The target is the DUF6792 domain-containing protein from Priestia, and the binder is a 63-residue minibinder.

Target sequence: MQNKSLLSDSLRNKLTQLEYKGLKGKEAKITKLFKEEMGEKPPKFEIYTSEEIGVGQASGFDGAAIHFYDKERKINQVYYIFRGTEPKKDFGDVVYDALGIGVGKQNTQIDDAQEMYDVVETNINRQVKGSSLKVERYGDGHSLGGNLISTLALLKKILLT

Starting binder sequence: SQVERLRKLLKKYGIHVKKGKITKKPMSPKDVKKFKKEVNKLMKEFNRWFQKNGSFDEEEEEQ

Co-folded model of the target and the binder:
């Protein structure tokens, strides 16, 4: 099967590095990187950041999502990019946190990642309501951000089935 | 698939996931430690698969 992602691996890596500095207000930079890597103008896109959504302040979670939506080019893809600050947690700790088995509600980084995901998905679903284009979802992350992304992806697969 | 393996592992520890619902029982500290260790091993395998293209939508067993 062909790779169907809009963004090349190289561009995804560069955007993940850019997220380290925050993606708020970086539309021009993203456009420039896209042109350099892909040889054409990007589709219309929207940027979501954890800062603007208001998640991550207490836990240290930081994330962004870039939603490319262009009906004429038949593109409907969102790229989540997460960065975490809990280097001592492994996957077992992250999944355990996500399940909420411990004492009461915790404000963990995986909780904030899930909240960001839900907010972004709600906005995307509103934006593409009635479209025949299925939303395709990708995720990238650095270090613990990668743990958050992988855990989120698996939890969404289990919860939806 | 890793999804089915995780579901079985959760069930082993009294955690049941069906169509968006999680039902769970209290776990002893010993079981929590063992659970985290087993989950960590499984997630490392899933993460290696996931890292190939980072797609939330691609199914492991259907490829």
């Amino acid at each position: 099967m062909q790779n169907k992602s809009l963004l090349s691996d190289s561009l995804r890596n560069k955007l993940t590095q850019l997220e380290y500095k925050g993606l708020k207000g970086k539309e021009a930079k993203i456009t420039k990187l896209f042109k350099e890597e892909m040889g054409e103008k990007p589709p219309k896109f929207e940027i979501y950041t954890s800062e603007e959504i208001g998640v991550g302040q207490a836990s240290g979670f930081d994330g962004a999502a870039i939603h490319f939506y262009d009906k004429e080019r038949k593109i409907n893809q969102v790229y989540y990019i997460f960065r975490g600050t809990e280097p001592k947690k492994d996957f077992g700790d992250v999944v355990y946190d996500a399940l909420g088995i411990g004492v009461g509600k915790q404000n963990t980084q995986i909780d904030d990642a899930q909240e960001m995901y839900d907010v972004v998905e709600t906005n995307i679903n509103r934006q593409v309501k009635g479209s025949s284009l299925k939303v395709e979802r990708y995720g990238d992350g650095h270090s613990l951000g990668g743990n958050l992304i992988s855990t989120l992806a698996l939890l969404k697969k289990i919860l939806l089935t | 698939s890793q999804v089915e393996r995780l579901r079985k592992l959760l069930k082993k520890y009294g955690i049941h996931v069906k169509k968006g619902k999680i039902t769970k029982k209290p776990m002893s500290p010993k079981d929590v430690k063992k659970f985290k260790k087993e989950v960590n091993k499984l997630m490392k395998e899933f993460n290696r698969w996931f890292q190939k293209n980072g797609s939330f939508d691609e199914e492991e067993e259907e490829q």

Whether each edit strengthens, weakens or leaves binding unchanged is a computed judgement, as are the structures themselves; nothing here is measured.

## V3P

The first edit replaces valine with proline at position 3, near the start of the binder's helix 1. In the parent sequence, here the starting binder, V3 packs against the target's L154, K157 and I158.

The design is expected to be a stronger binder than its parent, so V3P is carried forward. P3 keeps L154 and K157 but gives up I158. Elsewhere, the binder's M43 exchanges S150 for T151, F50 gains G139 and F56 gains I149. The contacts at position 3 do not explain the gain. One possible reason is that proline, which is rigid and well tolerated at the start of a helix, steadies this end of the binder while staying nonpolar.

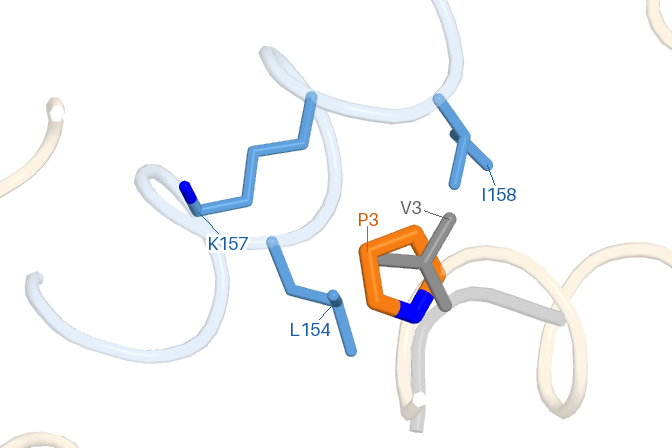
Close-up of V3P, with the old side chain in gray, the new one in orange and the target's L154, K157 and I158 in blue. Throughout, dashed lines are the polar contacts of just the one model drawn; the text goes by what most predictions agree on, which may be fewer bonds.

## N47H/E59I

Two edits come together. N47, on the binder's helix 2, packs against the target's F91 and S150 and hydrogen-bonds to S150. E59, in the C-terminal loop, has no steady contact with the target.

With both edits in place, the design is predicted to bind more strongly than the parent sequence, and both are kept. H47 retains everything N47 does and adds packing on the target's G146. I59 now packs on A153 and K157. Some neighboring contacts disappear: M43 with T151, F46 with A153, and F56 with L152. A plausible reading is that a larger aromatic side chain at 47 and a nonpolar one at 59 cover more of the target, but the pair is tested only as a pair, so neither edit can claim the gain.

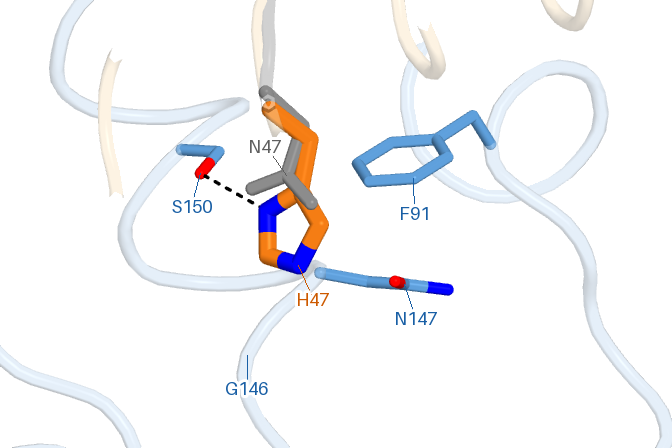
Close-up of N47H with the target's F91, G146, N147 and S150.

## F35W/L42W

Both edits put tryptophan on helix 2. The binder's F35 packs against the target's Y96 and L99, while L42 sits at the edge of the interface with only a slight contact to L154.

This design is expected to be a much weaker binder, and the parent sequence stands. The loss is not for want of contacts: W35 holds Y96 and trades L99 for V95 and I101, and W42 packs properly on L154. The binder's I22 does lose L159, but L10, K24 and F56 each gain a contact. The added bulk of two tryptophans may strain the packing around them, though the contacts do not show this, and the two edits cannot be separated.

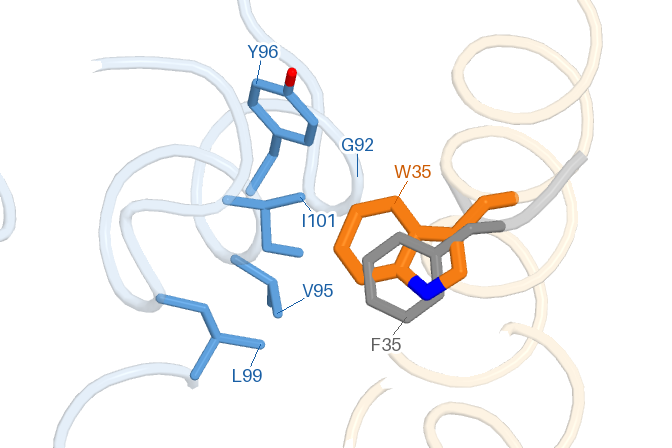
Close-up of F35W with the target's G92, V95, Y96, L99 and I101.

## E60D

Position 60 lies in the binder's C-terminal loop, where E60 makes no steady contact with the target. The edit shortens the side chain and keeps its negative charge.

The design is expected to bind about as well as the parent sequence, which is retained. D60 makes only a glancing contact with the target's K157. With the charge unchanged and so little contact on either side of the edit, there is little reason to expect a difference.

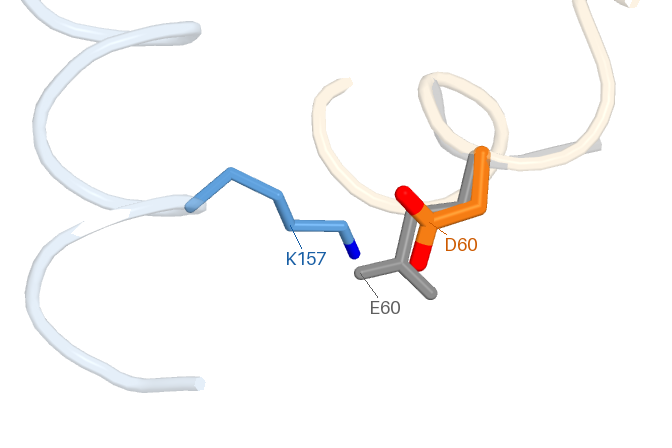
Close-up of E60D with the target's K157.

## K44Y

K44 is on the binder's helix 2, where it packs against the target's F91. Tyrosine replaces its positive charge with an aromatic ring.

No real change in binding is predicted, and K44 stays in the parent sequence. Although an aromatic residue might seem a natural partner for F91, Y44 makes less of the contact than lysine does, only grazing the ring. The modelled contact is slight enough that losing part of it may matter little.

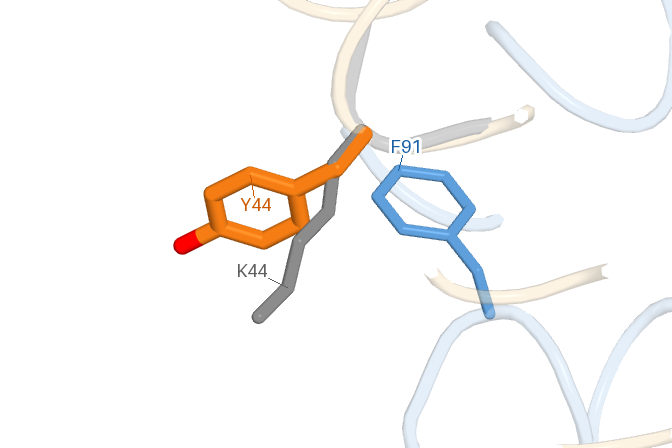
Close-up of K44Y with the target's F91.

## K44E/F50H

This design returns to position 44, now with a negative charge, and also edits F50 farther along helix 2. The binder's F50 packs against the target's G139, I149, S150 and A153.

The design is expected to be a weaker binder than the parent sequence, and neither edit is kept. E44 still packs on F91. H50 holds on to I149 and gains a hydrogen bond to S150, but its packing on G139, S150 and A153 is gone. New contacts from R7 and F56 do not make up the difference. The smaller, more polar ring at 50 probably suits this largely nonpolar patch less well, though a contribution from K44E cannot be excluded.

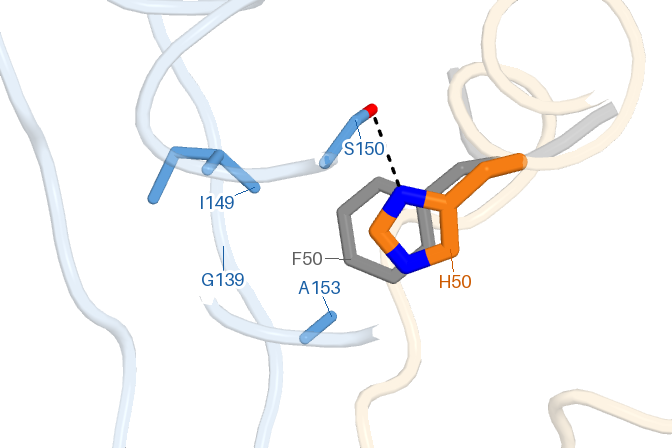
Close-up of F50H with the target's G139, I149, S150 and A153.

## P3D

Position 3 is edited again, this time from the proline now in the parent sequence. P3 packs against the target's L154 and K157, and aspartate brings a negative charge close to that lysine.

The prediction is a weaker binder, so P3 remains. D3 keeps K157 but loses L154, and no salt bridge to the lysine appears. The binder's R7, K24 and N40 each gain a hydrogen bond, while F56 loses I149. A charged side chain is likely a poor match for L154, and the nearby lysine does not compensate.

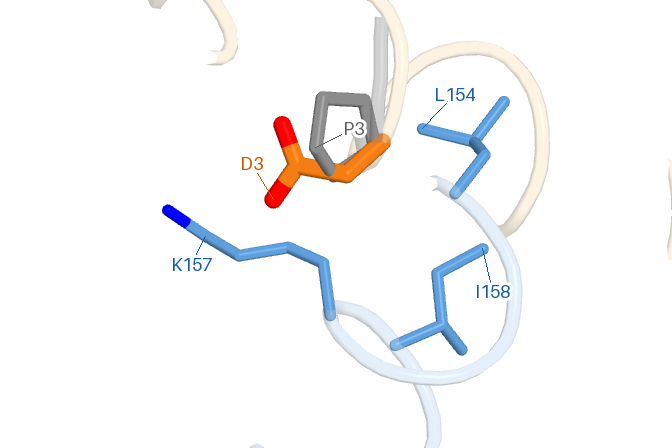
Close-up of P3D with the target's L154, K157 and I158.

## M43F

M43 sits on the binder's helix 2 and packs against the target's F91, S150 and L154. Phenylalanine is also large and nonpolar, but more rigid.

The design is expected to match the parent sequence in binding, and M43 is left in place. F43 keeps F91 and L154, and exchanges S150 for V95 and T151. Small contacts also appear at M27, I59 and E61. The likeliest explanation is that either large nonpolar side chain can fill this space.

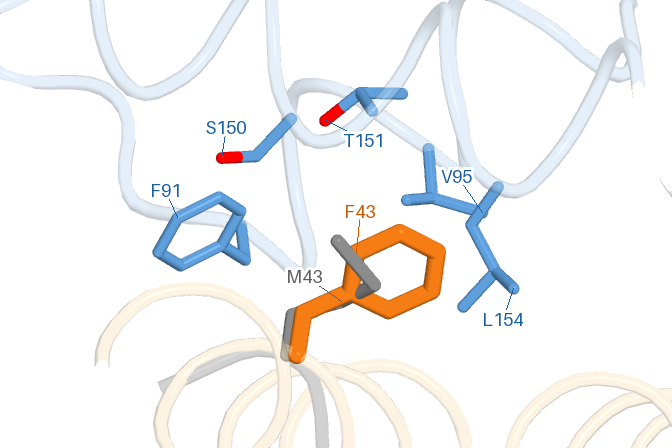
Close-up of M43F with the target's F91, V95, S150, T151 and L154.

## M43Q/F50E

Here two nonpolar residues on helix 2 become polar or charged. In the parent sequence, M43 covers the target's F91, S150 and L154, and F50 covers G139, I149, S150 and A153.

The design is expected to be a far weaker binder, and the parent sequence is unchanged. Q43 keeps F91 and hydrogen-bonds to the target's N147, but E50 has no steady contact at all. The whole pose shifts, and the binder's G20 loses its backbone hydrogen bond to L159. Placing a negative charge where a phenylalanine was buried against nonpolar residues is a probable cause, although M43Q may share in the loss.

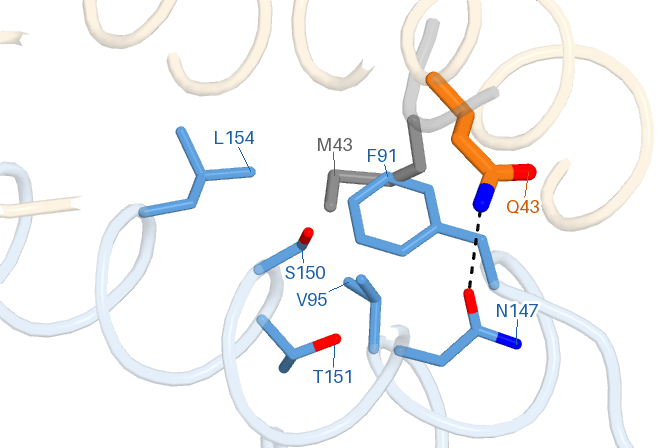
Close-up of M43Q with the target's F91, V95, N147, S150, T151 and L154.

## L6Y

L6 lies on the binder's helix 1 and packs against the target's L154 and I158. Tyrosine is larger and carries a hydroxyl group.

This single edit is predicted to make a much weaker binder, so L6 stays. The contacts do not explain why: Y6 keeps both L154 and I158 and adds V95, and M43 gains T151. Perhaps the extra size or the polar hydroxyl is costly in a spot that leucine fills well.

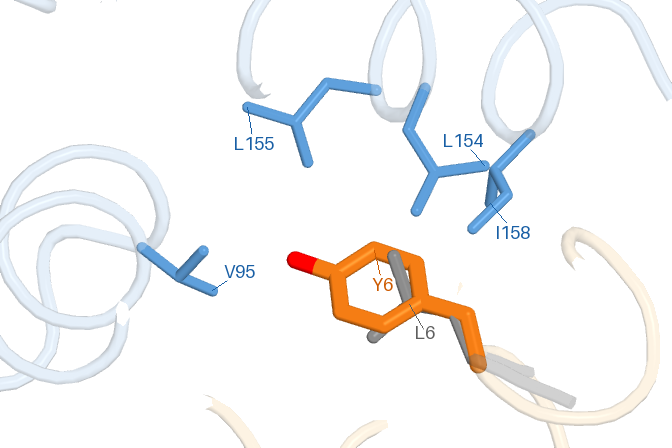
Close-up of L6Y with the target's V95, L154, L155 and I158.

## F56L/E58I

Both edits fall in the binder's C-terminal loop. F56 packs against the target's Y117, R137, Y138, I149 and A153, and its backbone hydrogen-bonds to R137 and K157. E58 has only a faint contact with the target's N3.

The design is expected to be a far weaker binder, and the parent sequence carries on unedited. L56 keeps R137, Y138 and the backbone bond to R137, and picks up Y80 and G139. It loses Y117, I149, A153 and the bond to K157, while I58 finds no steady contact. Leucine, smaller and not aromatic, probably fills the site less completely, but E58I is not tested alone.

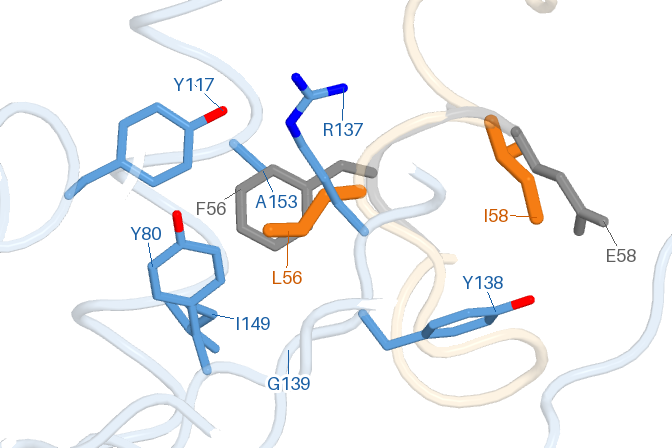
Close-up of F56L and E58I with the target's Y80, Y117, R137, Y138, G139, I149 and A153.

## N40Y

On the binder's helix 2, N40 packs against the target's D90, and its side chain hydrogen-bonds to the backbone of F91. Tyrosine is much larger.

Binding is expected to be about the same, and N40 is retained. Y40 still packs on D90 but no longer makes the bond to F91, while the binder's K24 gains one to the backbone of G100. The lost hydrogen bond may be offset by the bigger side chain or by that new bond.

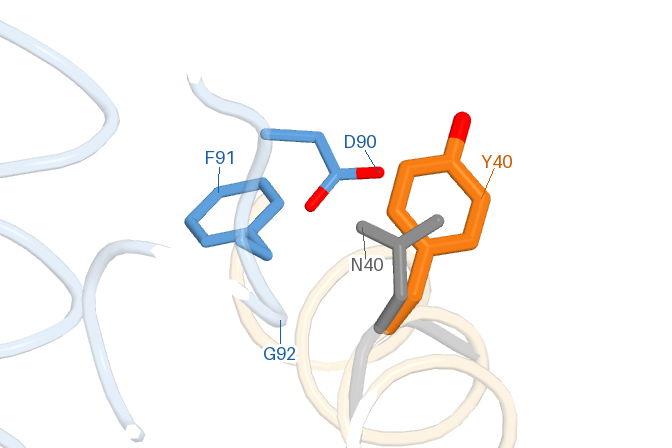
Close-up of N40Y with the target's D90, F91 and G92.

## M43I/F50K

Positions 43 and 50 change together once more. M43 and F50 have the same partners in the parent sequence as before; isoleucine keeps position 43 nonpolar, while lysine gives position 50 a positive charge.

The design is predicted to be a much weaker binder and is set aside. Its placement on the target is too uncertain for any new contacts to be read. A charge at 50 is again a likely problem, but the shorter, branched side chain at 43 could also contribute.

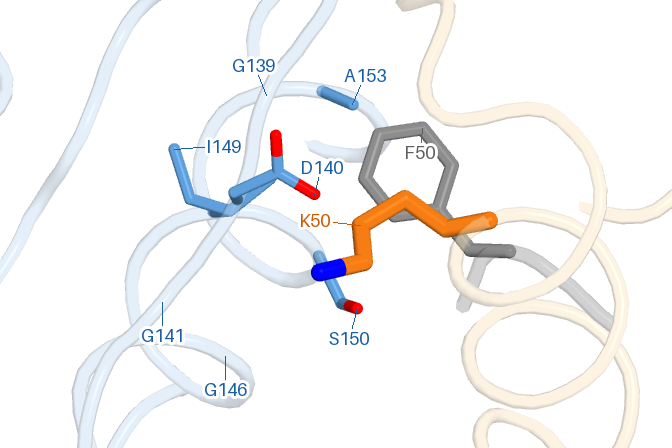
Close-up of F50K with the target's G139, D140, G141, G146, I149, S150 and A153.

## G20D/F56Y

G20, in a loop of the binder, forms a backbone-to-backbone hydrogen bond with the target's L159. F56 has the broad set of partners described earlier, and tyrosine adds a hydroxyl to its ring.

The design is expected to be a weaker binder, and the parent sequence remains as it was. D20 preserves the bond to L159. Y56, however, leaves its former packing partners for the target's Q2, K134 and E136, keeping only the backbone bond to K157, and the binder's G54 loses its backbone bond to G139. The added hydroxyl may be unwelcome in the site F56 occupies, though G20D may also play a part.

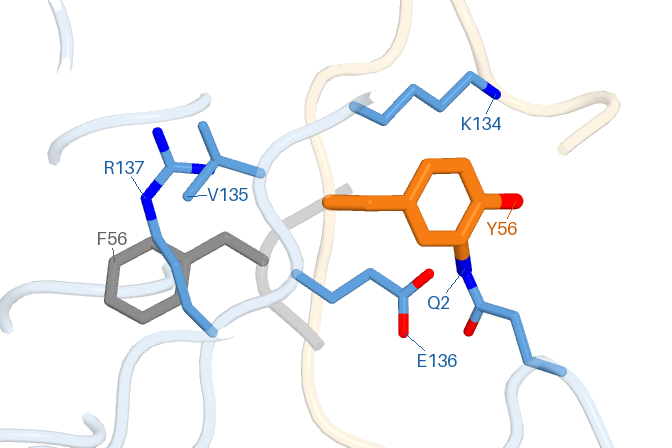
Close-up of F56Y, with the old binder laid onto the new pose, and the target's Q2, K134, V135, E136 and R137.

## Q2F/K11A

Both edits are on the binder's helix 1. Q2 only brushes the target's L154, and K11 has no steady contact.

Together they are expected to give a stronger binder, and both enter the parent sequence. F2 packs firmly on L154, whereas A11 still touches nothing on the target. The binder's K24, M27 and F56 gain contacts with G100, I101 and L152 respectively. A large nonpolar side chain beside L154 is a likely source of improvement, but K11A could act indirectly, and the edits are not separated.

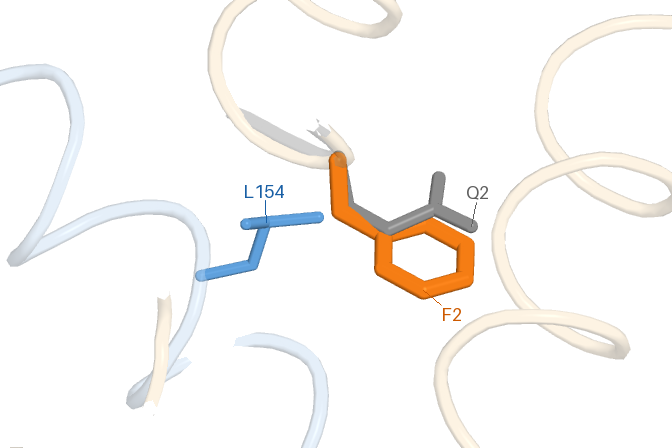
Close-up of Q2F with the target's L154.

## S55N

S55, in the binder's C-terminal loop, packs against the target's Y138. Asparagine is slightly larger and also polar and uncharged.

The design is expected to bind about equally well, so S55 is kept. N55 still packs on Y138, while the neighboring F56 loses Y117. The similar character of the two side chains probably accounts for the small effect.

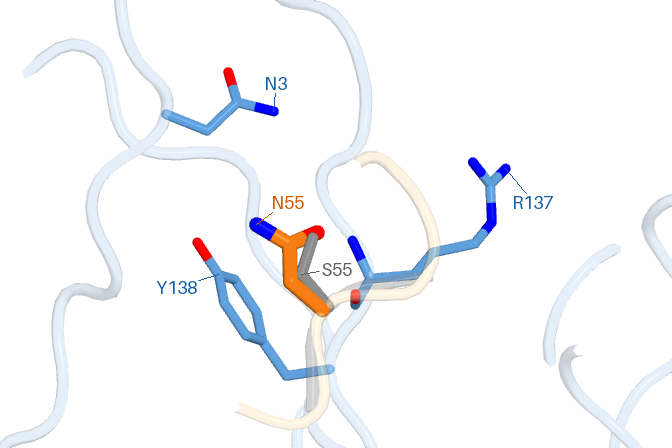
Close-up of S55N with the target's N3, R137 and Y138.

## The resulting binder

The best design is the starting binder with V3P, N47H, E59I, Q2F and K11A. It is expected to be a far stronger binder than the starting sequence, and its modelled pose is confident.

Final binder sequence: SFPERLRKLLAKYGIHVKKGKITKKPMSPKDVKKFKKEVNKLMKEFHRWFQKNGSFDEIEEEQ

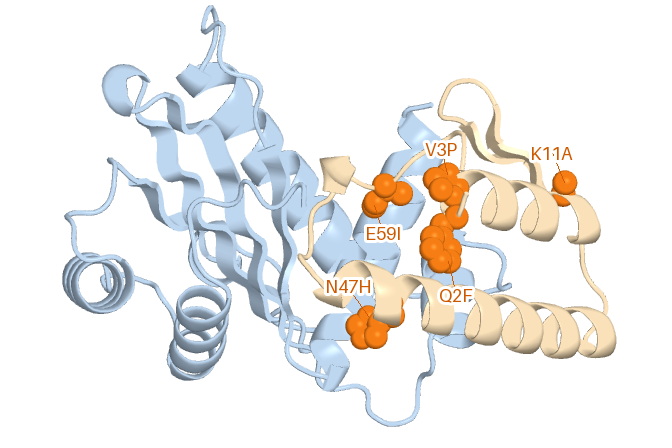
The whole final complex, with the target in pale blue, the binder in pale orange and the side chains that differ from the start as orange spheres.

## What this target wants from a binder

The predictions favor a binder that covers a largely nonpolar surface with well-fitted nonpolar side chains. On helix 1, L6 meets the target's L154 and I158, and tyrosine is a poor substitute. Proline is favored at position 3 over both valine and aspartate. Phenylalanine at position 2 looks useful beside L154, though it is tested only with K11A.

On helix 2, position 43 accepts methionine or phenylalanine. F50 faces I149, S150 and A153, and every design that replaces it with a polar or charged residue is predicted to be weaker, always with a second edit present. Histidine at 47, which meets F91, G146 and S150, appears in a favorable pair with isoleucine at 59. Tryptophan at both 35 and 42 is best avoided.

In the C-terminal loop, F56 is the broadest anchor, reaching Y117, R137, Y138, I149, L152 and A153. Neither leucine nor tyrosine replaces it well in the pairs tried. Positions 40, 44, 55 and 60 look more tolerant: N40Y, K44Y, S55N and E60D each leave predicted binding about the same. The binder's K36 also forms a salt bridge with the target's D93, a contact worth keeping in view but never tested here.

The broader lesson is that contacts alone are an incomplete guide. L6Y and F35W/L42W both gain contacts, yet both are expected to bind far less well.